The binder in this study covers a surface built mostly from loops on a cupredoxin from Pleosporales fungi. Aromatic rings and prolines lie there alongside leucines and scattered polar side chains. The binder is a nanobody, and residues are numbered sequentially along each chain, not by an antibody scheme.

Target sequence: MFSSTLVALAALPLAFAQYYPQANATSTYAPSASGTAAPAVQTVTVGLGGLIFTPDTIHAKAGEKIAFEFYPKNHSVVQADFDNPCNPSDNAIFSGFFPTTAPGPNEKTFEITVKDDKPIWLYCAALLPSPHCAQGMVAVINPP

Starting nanobody: EVQLVESGGGLVQAGGSLRLSCVASGITLGYNWIAWYRQPPGNERDWVATIGGSKTFYADSVKGRFTVSRDNAKNTLYLQMNSLEPEDTATYYCWDAYREIWGQGTLVTVSS

Predicted structure:
Amino acid sequence: MFSSTLVALAALPLAFAQYYPQANATSTYAPSASGTAAPAVQTVTVGLGGLIFTPDTIHAKAGEKIAFEFYPKNHSVVQADFDNPCNPSDNAIFSGFFPTTAPGPNEKTFEITVKDDKPIWLYCAALLPSPHCAQGMVAVINPP
Amino acid sequence: EVQLVESGGGLVQAGGSLRLSCVASGITLGYNWIAWYRQPPGNERDWVATIGGSKTFYADSVKGRFTVSRDNAKNTLYLQMNSLEPEDTATYYCWDAYREIWGQGTLVTVSS
């Protein structure tokens, strides 16, 4: 019936984190490449080569953006409290699930803006073929 | 076999309310991540709301108007839809993150 596991799970708002000019900053005729005007955007791959965030330790200042790119087969970004891993925190960051066909990345991304220097503990809530968080699919922004 | 069956759709005038149900069989909903999606005519499936553990999450377009809840005694997920608008017209599906399965859908039509 509905065995098509389509990208319907990628129901996030359409204004997905785009290819920010960390590459586009290259034009010799445009001011983008000079590296001083554009806000910093870090990219974290989710599920590239295994049940892993890459990098799984991220350092970012308030105002900086982190874009998550999703790889096969199905992953998410969920905030947890340090003392209660693999469970969402109150008002947790939540990306939705991003089922992704090989080779990836998914056309849709998830982006956050870091608000302060406090730690943000992240995990993937996907459960197949086995629970990703229990397999160590976790990350931290601004570890203490 | 695991199944999700939606019901409660129908025709309603703008400003009205509906409550959708998604009954699960073959699994216990418990604290599983279960979501509502919708597919407007001629469009892709859009995320609406999710309940995961005891936490709820909503798409911006429905926040404040829709409420997702779960009754574990009845193994049922609900979507209460208030202040309906014509753009809410869609087939509504529930989706189980654990098994990655979809229900068959229930049609909601909002007329002006």

At the outset, the binder's Trp33, Trp47, Thr50 and Phe57 gather around target Phe94, while its third binding loop, CDR3, meets target Asn74, Phe97, Leu127 and Leu128. Every structure and effect described here is computed from a predicted complex, and none is measured. Each variant is made from, and compared with, the best design so far, called the working design.

## Arginine at 53

The model suggests that p.Gly53Arg lowers affinity for the target. Binder Gly53, in CDR2, has no steady contact to lose, yet the variant has no reliable docking arrangement. The contacts do not explain this, and glycine stays.

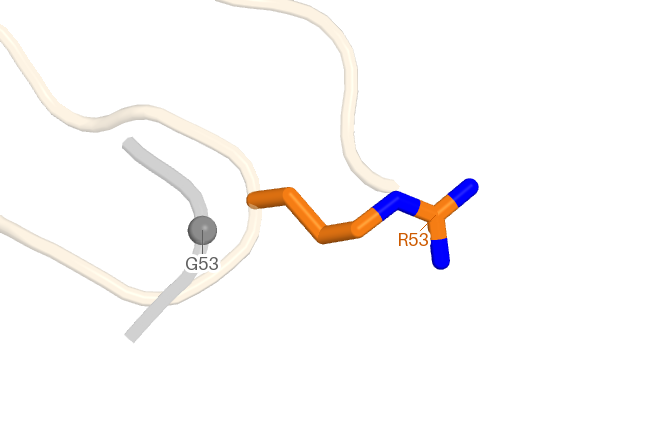
The p.Gly53Arg site, with no target residue near enough to draw; close-ups show the old side chain in gray, the new in orange and target residues in blue. Only one of the repeated predictions is pictured each time, with dashes for its possible hydrogen bonds; only those that persist from model to model count as bonds in the text.

## Serine at 50

The p.Thr50Ser variant is predicted to bind less well than the working design. Thr50 in CDR2 rests against target Phe94, and with serine the binder's placement becomes uncertain. Threonine's extra methyl group may help it fit against the ring, and it is retained.

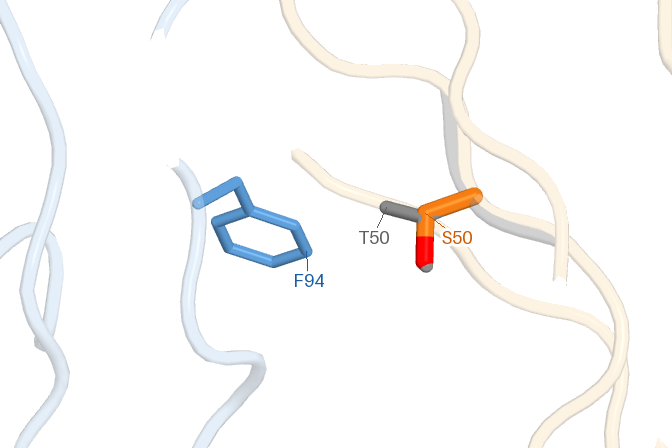
Mutation p.Thr50Ser beside target Phe94, overlaid on the earlier pose.

## Asparagine at 97

Introducing p.Ala97Asn brings a large predicted improvement. In CDR3, the binder's Ala97 only packs against the target's Phe97. Asparagine keeps that contact and adds hydrogen bonds to target Asn74 and the backbone of target Ala125, while the binder shifts its pose. An amide can both donate and accept hydrogen bonds, which probably suits the polar groups bordering this ring. The variant becomes the working design.

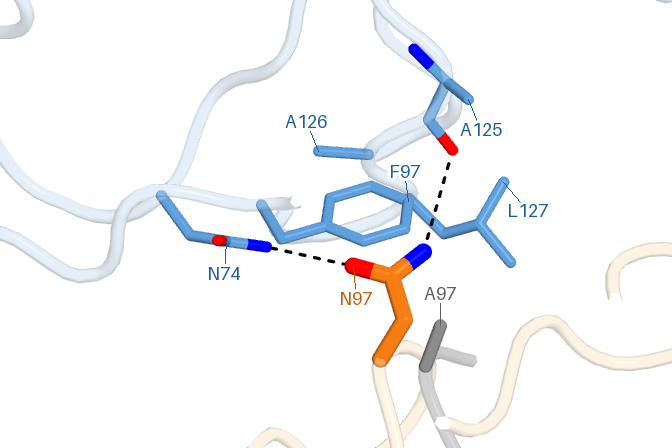
Mutation p.Ala97Asn among target Asn74, Phe97, Ala125, Ala126 and Leu127.

## Tyrosine at 99

With p.Arg99Tyr, modelled binding is diminished. Arg99 in CDR3 only grazes target Leu128, and tyrosine finds no lasting partner. So marginal a contact hardly explains the decline. Arginine stays.

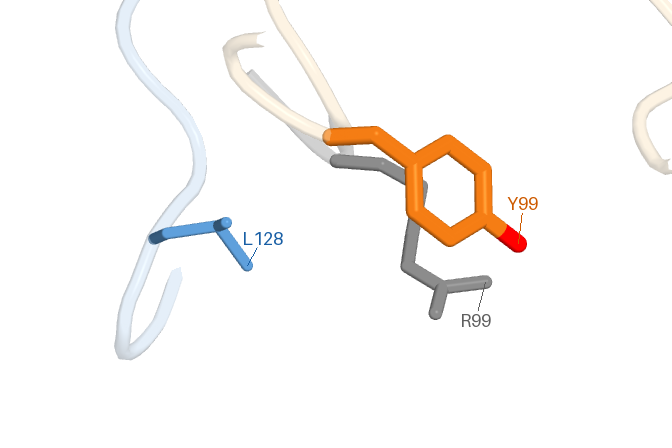
Mutation p.Arg99Tyr near target Leu128.

## Glutamate at 57

For predicted binding, p.Phe57Glu is strongly detrimental. Phe57 in CDR2 lies against target Pro88 and Phe94, whereas the glutamate variant cannot be placed with confidence. Proline and phenylalanine rings both pack well against an aromatic face, which glutamate lacks, and burying its charge would be an added cost. The mutation is dropped.

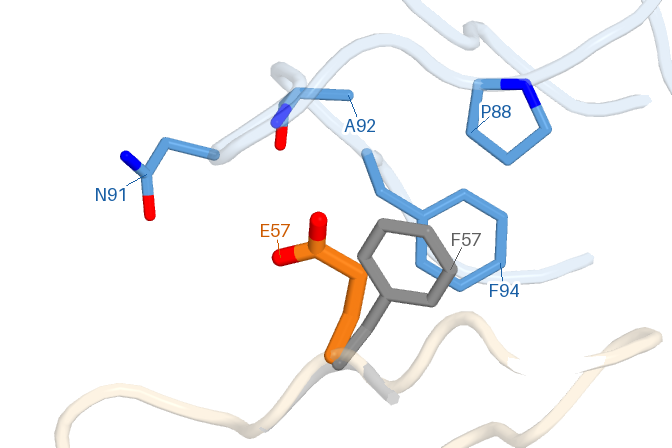
Mutation p.Phe57Glu overlaid on the earlier pose, with target Pro88, Asn91, Ala92 and Phe94.

## Positions 50, 57, 97 and 99

Next comes p.Thr50Ala/p.Phe57Met/p.Asn97Gly/p.Arg99His, and computed affinity worsens sharply. No dependable pose remains. The mutations alter the side chains that meet target Pro88 and Phe94, remove the amide that bonds to target Asn74 and Ala125, and replace the arginine near target Leu128. The loss cannot be assigned to any one of them, and none is kept.

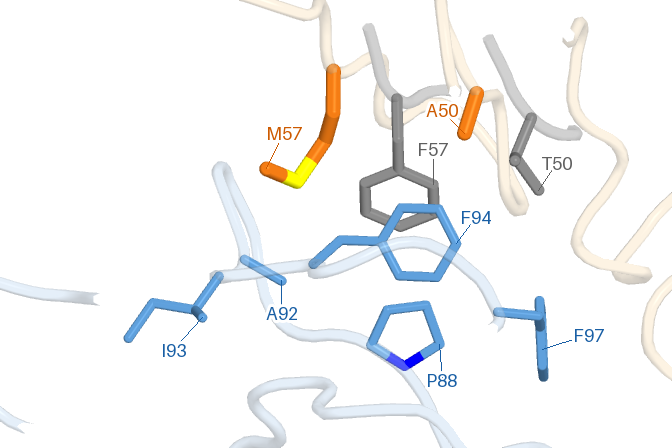
The p.Phe57Met and p.Thr50Ala mutations, with target Pro88, Ala92, Ile93, Phe94 and Phe97.

## Histidine at 55

The model indicates that p.Lys55His raises affinity. Lys55 in CDR2 packs on target Pro88, hydrogen-bonds to the backbone of Pro88 and Ser89, and forms a salt bridge with target Asp90. Histidine retains only the packing, so the gain comes despite lost polar contacts. Possibly a compact ring suits the proline, while the flexible lysine's bonds compete with water and are worth little. His55 joins the working design.

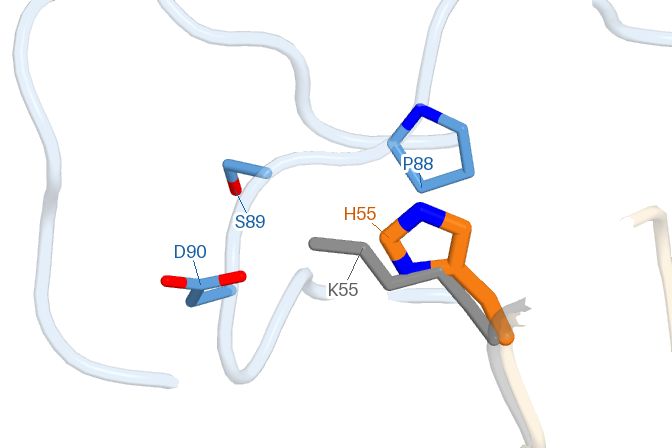
Mutation p.Lys55His beside target Pro88, Ser89 and Asp90.

## Glutamine at 95

Predicted binding of the p.Trp95Gln variant falls far short of the working design's. Trp95 in CDR3 spans target Asn74, Phe97 and Pro99, and with glutamine the model finds no convincing complex. A narrow polar side chain probably cannot replace the broad indole surface, so tryptophan remains.

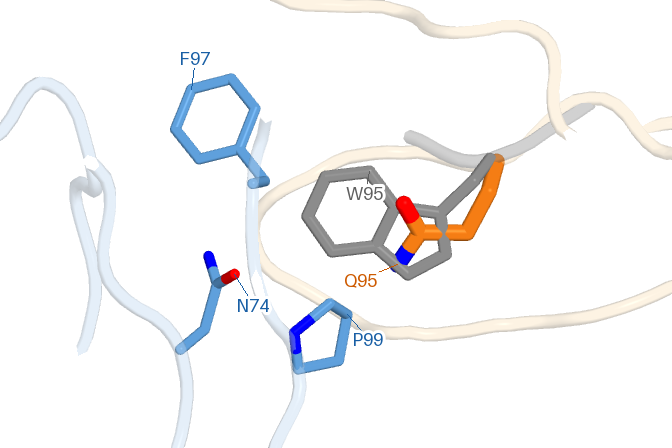
Mutation p.Trp95Gln overlaid on the earlier pose, with target Asn74, Phe97 and Pro99.

## Tyrosine at 50

If p.Thr50Tyr is introduced, binding is expected to suffer. Tyrosine keeps threonine's contact with target Phe94 and also reaches target Phe97. However, binder Tyr37 loses its hydrogen bond to the Phe97 backbone, and binder Trp95 loses its packing on target Asn74 and Phe97. The larger ring seems to gain its contact at its neighbors' expense. Threonine, preferred over both serine and tyrosine, stays.

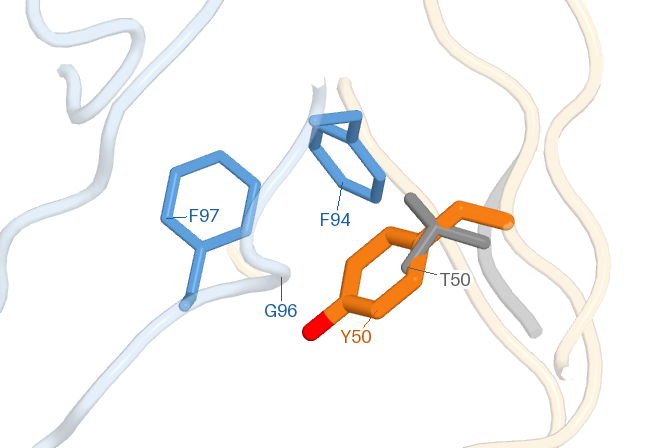
Mutation p.Thr50Tyr with target Phe94, Gly96 and Phe97.

## Leucine at 57

The p.Phe57Leu mutant shows greatly diminished binding in the model. Phenylalanine's packing on target Pro88 and Phe94 gives way to an unsettled pose. Leucine is also nonpolar, so hydrophobicity alone appears insufficient, and the reach and flatness of the ring probably matter. Phe57 is kept.

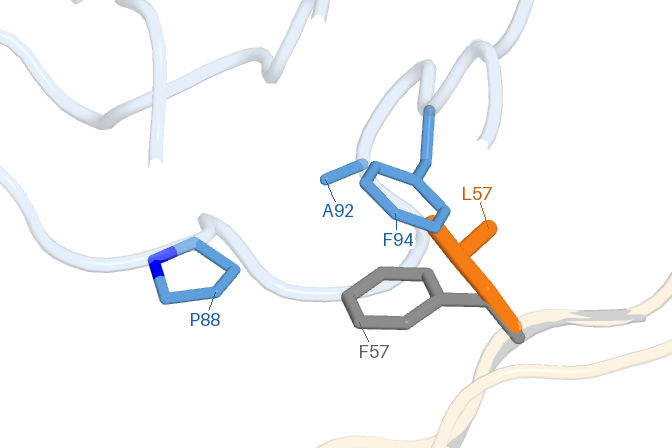
Mutation p.Phe57Leu overlaid on the earlier pose, with target Pro88, Ala92 and Phe94.

## Serine at 97

As far as modelled binding goes, p.Asn97Ser is highly detrimental, and the variant has no well-defined pose. Serine can form hydrogen bonds, but its short side chain is unlikely to link target Asn74 with the Ala125 backbone as asparagine does. This fits the poorer prediction for alanine as well. Binder Asn97 stays.

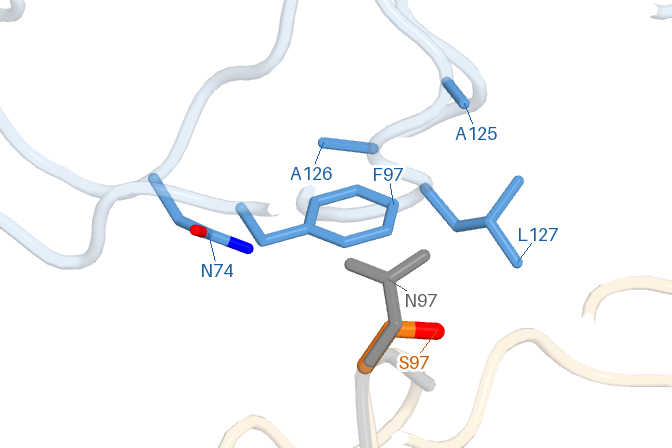
Mutation p.Asn97Ser among target Asn74, Phe97, Ala125, Ala126 and Leu127.

## Proline at 57

The mutation here is p.Phe57Pro, and predicted affinity is much worse. Again the binder cannot be docked reliably. Proline offers no aromatic face to target Pro88 and Phe94, a lack shared by every replacement tried here, and it may also distort the binder's backbone. It is not adopted.

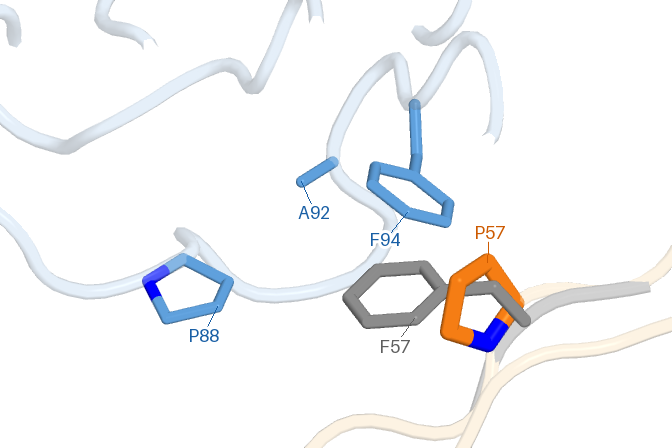
Mutation p.Phe57Pro overlaid on the earlier pose, with target Pro88, Ala92 and Phe94.

## Tryptophan at 100

The model suggests that p.Glu100Trp leaves affinity far lower. Glu100 in CDR3 hydrogen-bonds to target Asn74 and packs against it and Leu128. With tryptophan, the pose is in doubt. The indole cannot accept a hydrogen bond as a carboxylate does, and it may be too bulky. Glutamate remains.

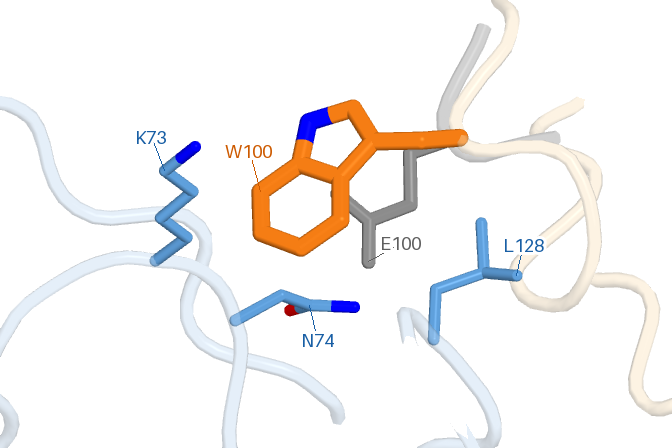
Mutation p.Glu100Trp with target Lys73, Asn74 and Leu128.

## Tyrosine at 99, with His55

The p.Arg99Tyr variant, now made with His55 present, again underperforms the working design in predicted binding. Arginine's faint touch on target Leu128 disappears, and tyrosine supplies no steady contact. The preference for arginine thus holds in both backgrounds, though its cause is unclear.

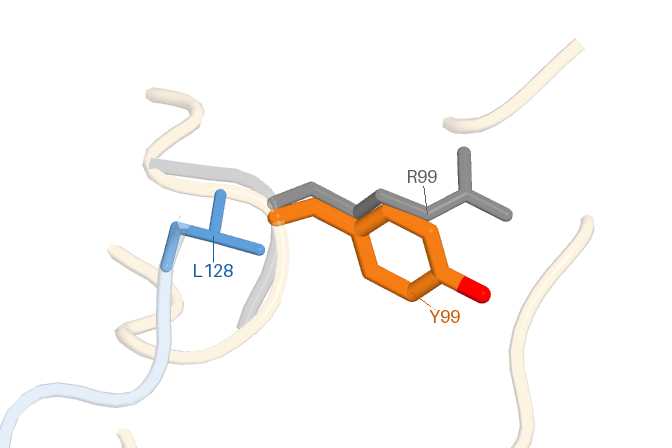
Mutation p.Arg99Tyr and target Leu128.

## Alanine at 98

Introducing p.Tyr98Ala improves computed binding. By this stage Tyr98 in CDR3 merely brushes target Leu127 and Leu128, and alanine does the same. The contacts give no explanation, although shedding a large, little-used ring might let the loop settle more easily. Ala98 is carried forward.

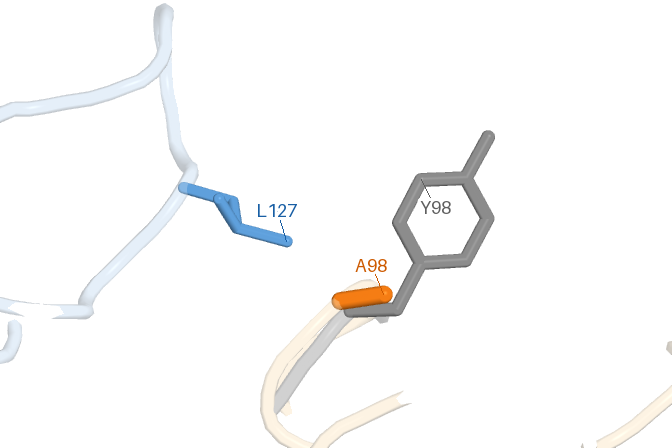
Mutation p.Tyr98Ala beside target Leu127.

## Positions 29, 30, 52 and 53

In the p.Leu29Ile/p.Gly30Lys/p.Gly52Tyr/p.Gly53Arg mutant, predicted binding is enhanced. Positions 29 and 30 in CDR1 and 53 in CDR2 have no steady target contact before or after. Tyr52 in CDR2 newly packs against target Pro88, a plausible source of the gain, but no variant isolates it. Arg53, unfavorable alone in the starting design, may be helpful here or merely tolerated. All four mutations enter the working design.

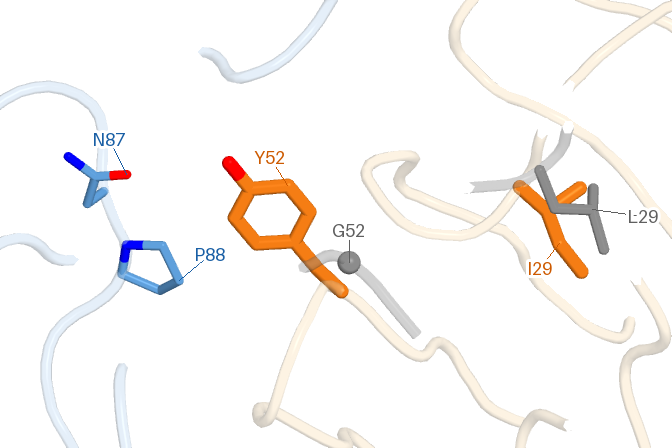
The p.Gly52Tyr and p.Leu29Ile mutations, with target Asn87 and Pro88.

## Methionine at 33

For binding as modelled, p.Trp33Met is severely detrimental. Trp33 in CDR1 touches target Val78, Pro88, Phe94, Phe97 and Ala125, of which methionine keeps only Phe97. Binder Tyr52 picks up packing on target Phe94 and Ala125 and a hydrogen bond to Tyr123, but this does not compensate. CDR3 also suffers: Trp95 leaves target Pro99, Asn97 loses its bond to target Asn74, and Glu100 no longer packs on Asn74. Trp33 appears to position the wider interface, and it stays.

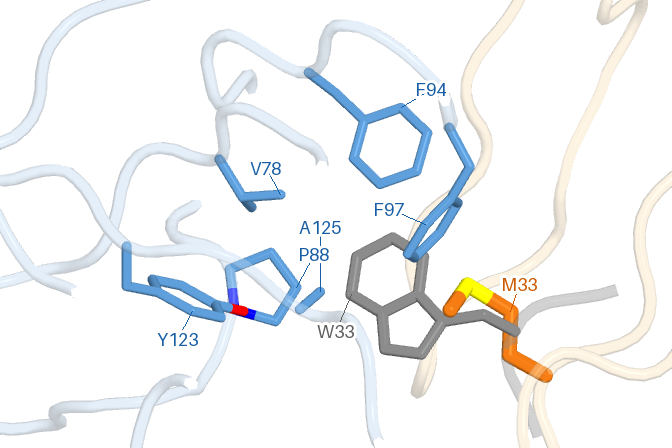
Mutation p.Trp33Met with target Val78, Pro88, Phe94, Phe97, Tyr123 and Ala125.

## Asparagine at 95

With p.Trp95Asn, predicted affinity drops steeply. Tryptophan's packing on target Asn74, Phe97 and Pro99 is lost, asparagine makes no steady contact, and the binder shifts. Its Asn97 gains a backbone hydrogen bond to target Asn74, while its Ala98 and Arg99 settle against target Leu127 and Leu128, respectively. The framework, however, loses the Tyr37 bond to target Phe97, the Asp46 salt bridge to target Lys108 and the Trp47 packing on target Gly96. As with glutamine, an amide seems unable to stand in for the indole, and Trp95 is kept.

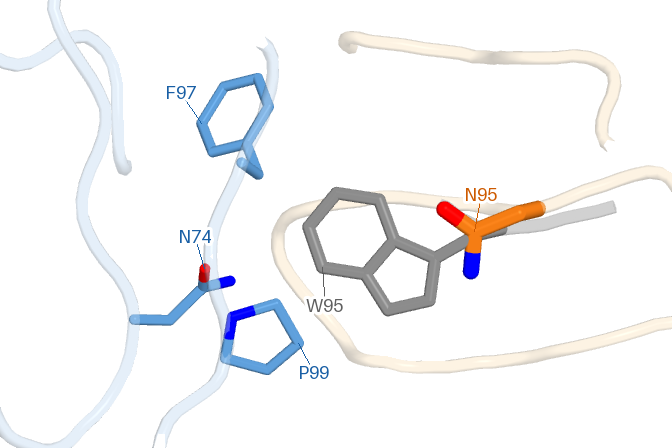
Mutation p.Trp95Asn with target Asn74, Phe97 and Pro99.

## What the target asks of a binder

The best design carries p.Leu29Ile/p.Gly30Lys/p.Gly52Tyr/p.Gly53Arg/p.Lys55His/p.Ala97Asn/p.Tyr98Ala. It is predicted to bind far better than the starting nanobody, with a confidently modelled interface.

Final nanobody: EVQLVESGGGLVQAGGSLRLSCVASGITIKYNWIAWYRQPPGNERDWVATIYRSHTFYADSVKGRFTVSRDNAKNTLYLQMNSLEPEDTATYYCWDNAREIWGQGTLVTVSS

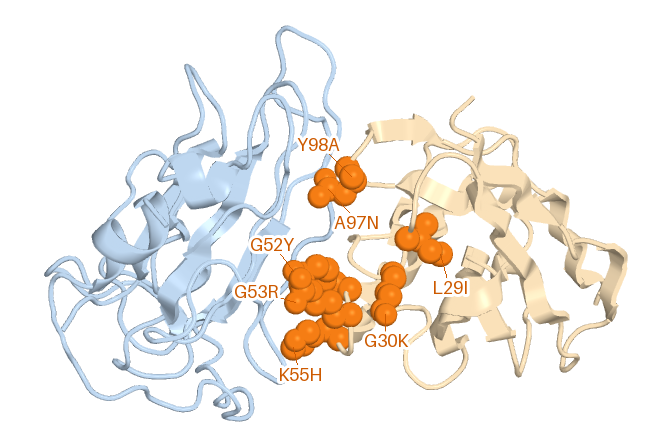
The final complex, with the target pale blue, the binder pale orange and side chains that differ from the start shown as orange spheres.

The predictions favor broad aromatic side chains over the target's Pro88, Phe94, Phe97 and Pro99. Binder Trp33, Phe57 and Trp95 carry this packing, with modestly sized Thr50 fitted against Phe94. Target Pro88 also accommodates the rings of binder His55 and Tyr52, though the latter's own contribution is untested.

Around target Asn74, the predictions favor polar groups of the right reach: an amide at binder position 97, which also bonds to the Ala125 backbone, and glutamate at 100. Alanine suffices at 98, and arginine is preferred to tyrosine at 99. The binder's framework adds contacts through Tyr37, Arg45, Asp46 and Trp47, while its Glu44 sits near the like charge of target Glu107; none of these positions is varied.

The model argues against giving up the aromatic rings at 33, 57 and 95, shortening Asn97, or placing bulky rings at 50 and 100. It also cautions against judging a side chain by its own contacts alone, since a salt bridge can be dispensable and a new contact can cost better ones nearby.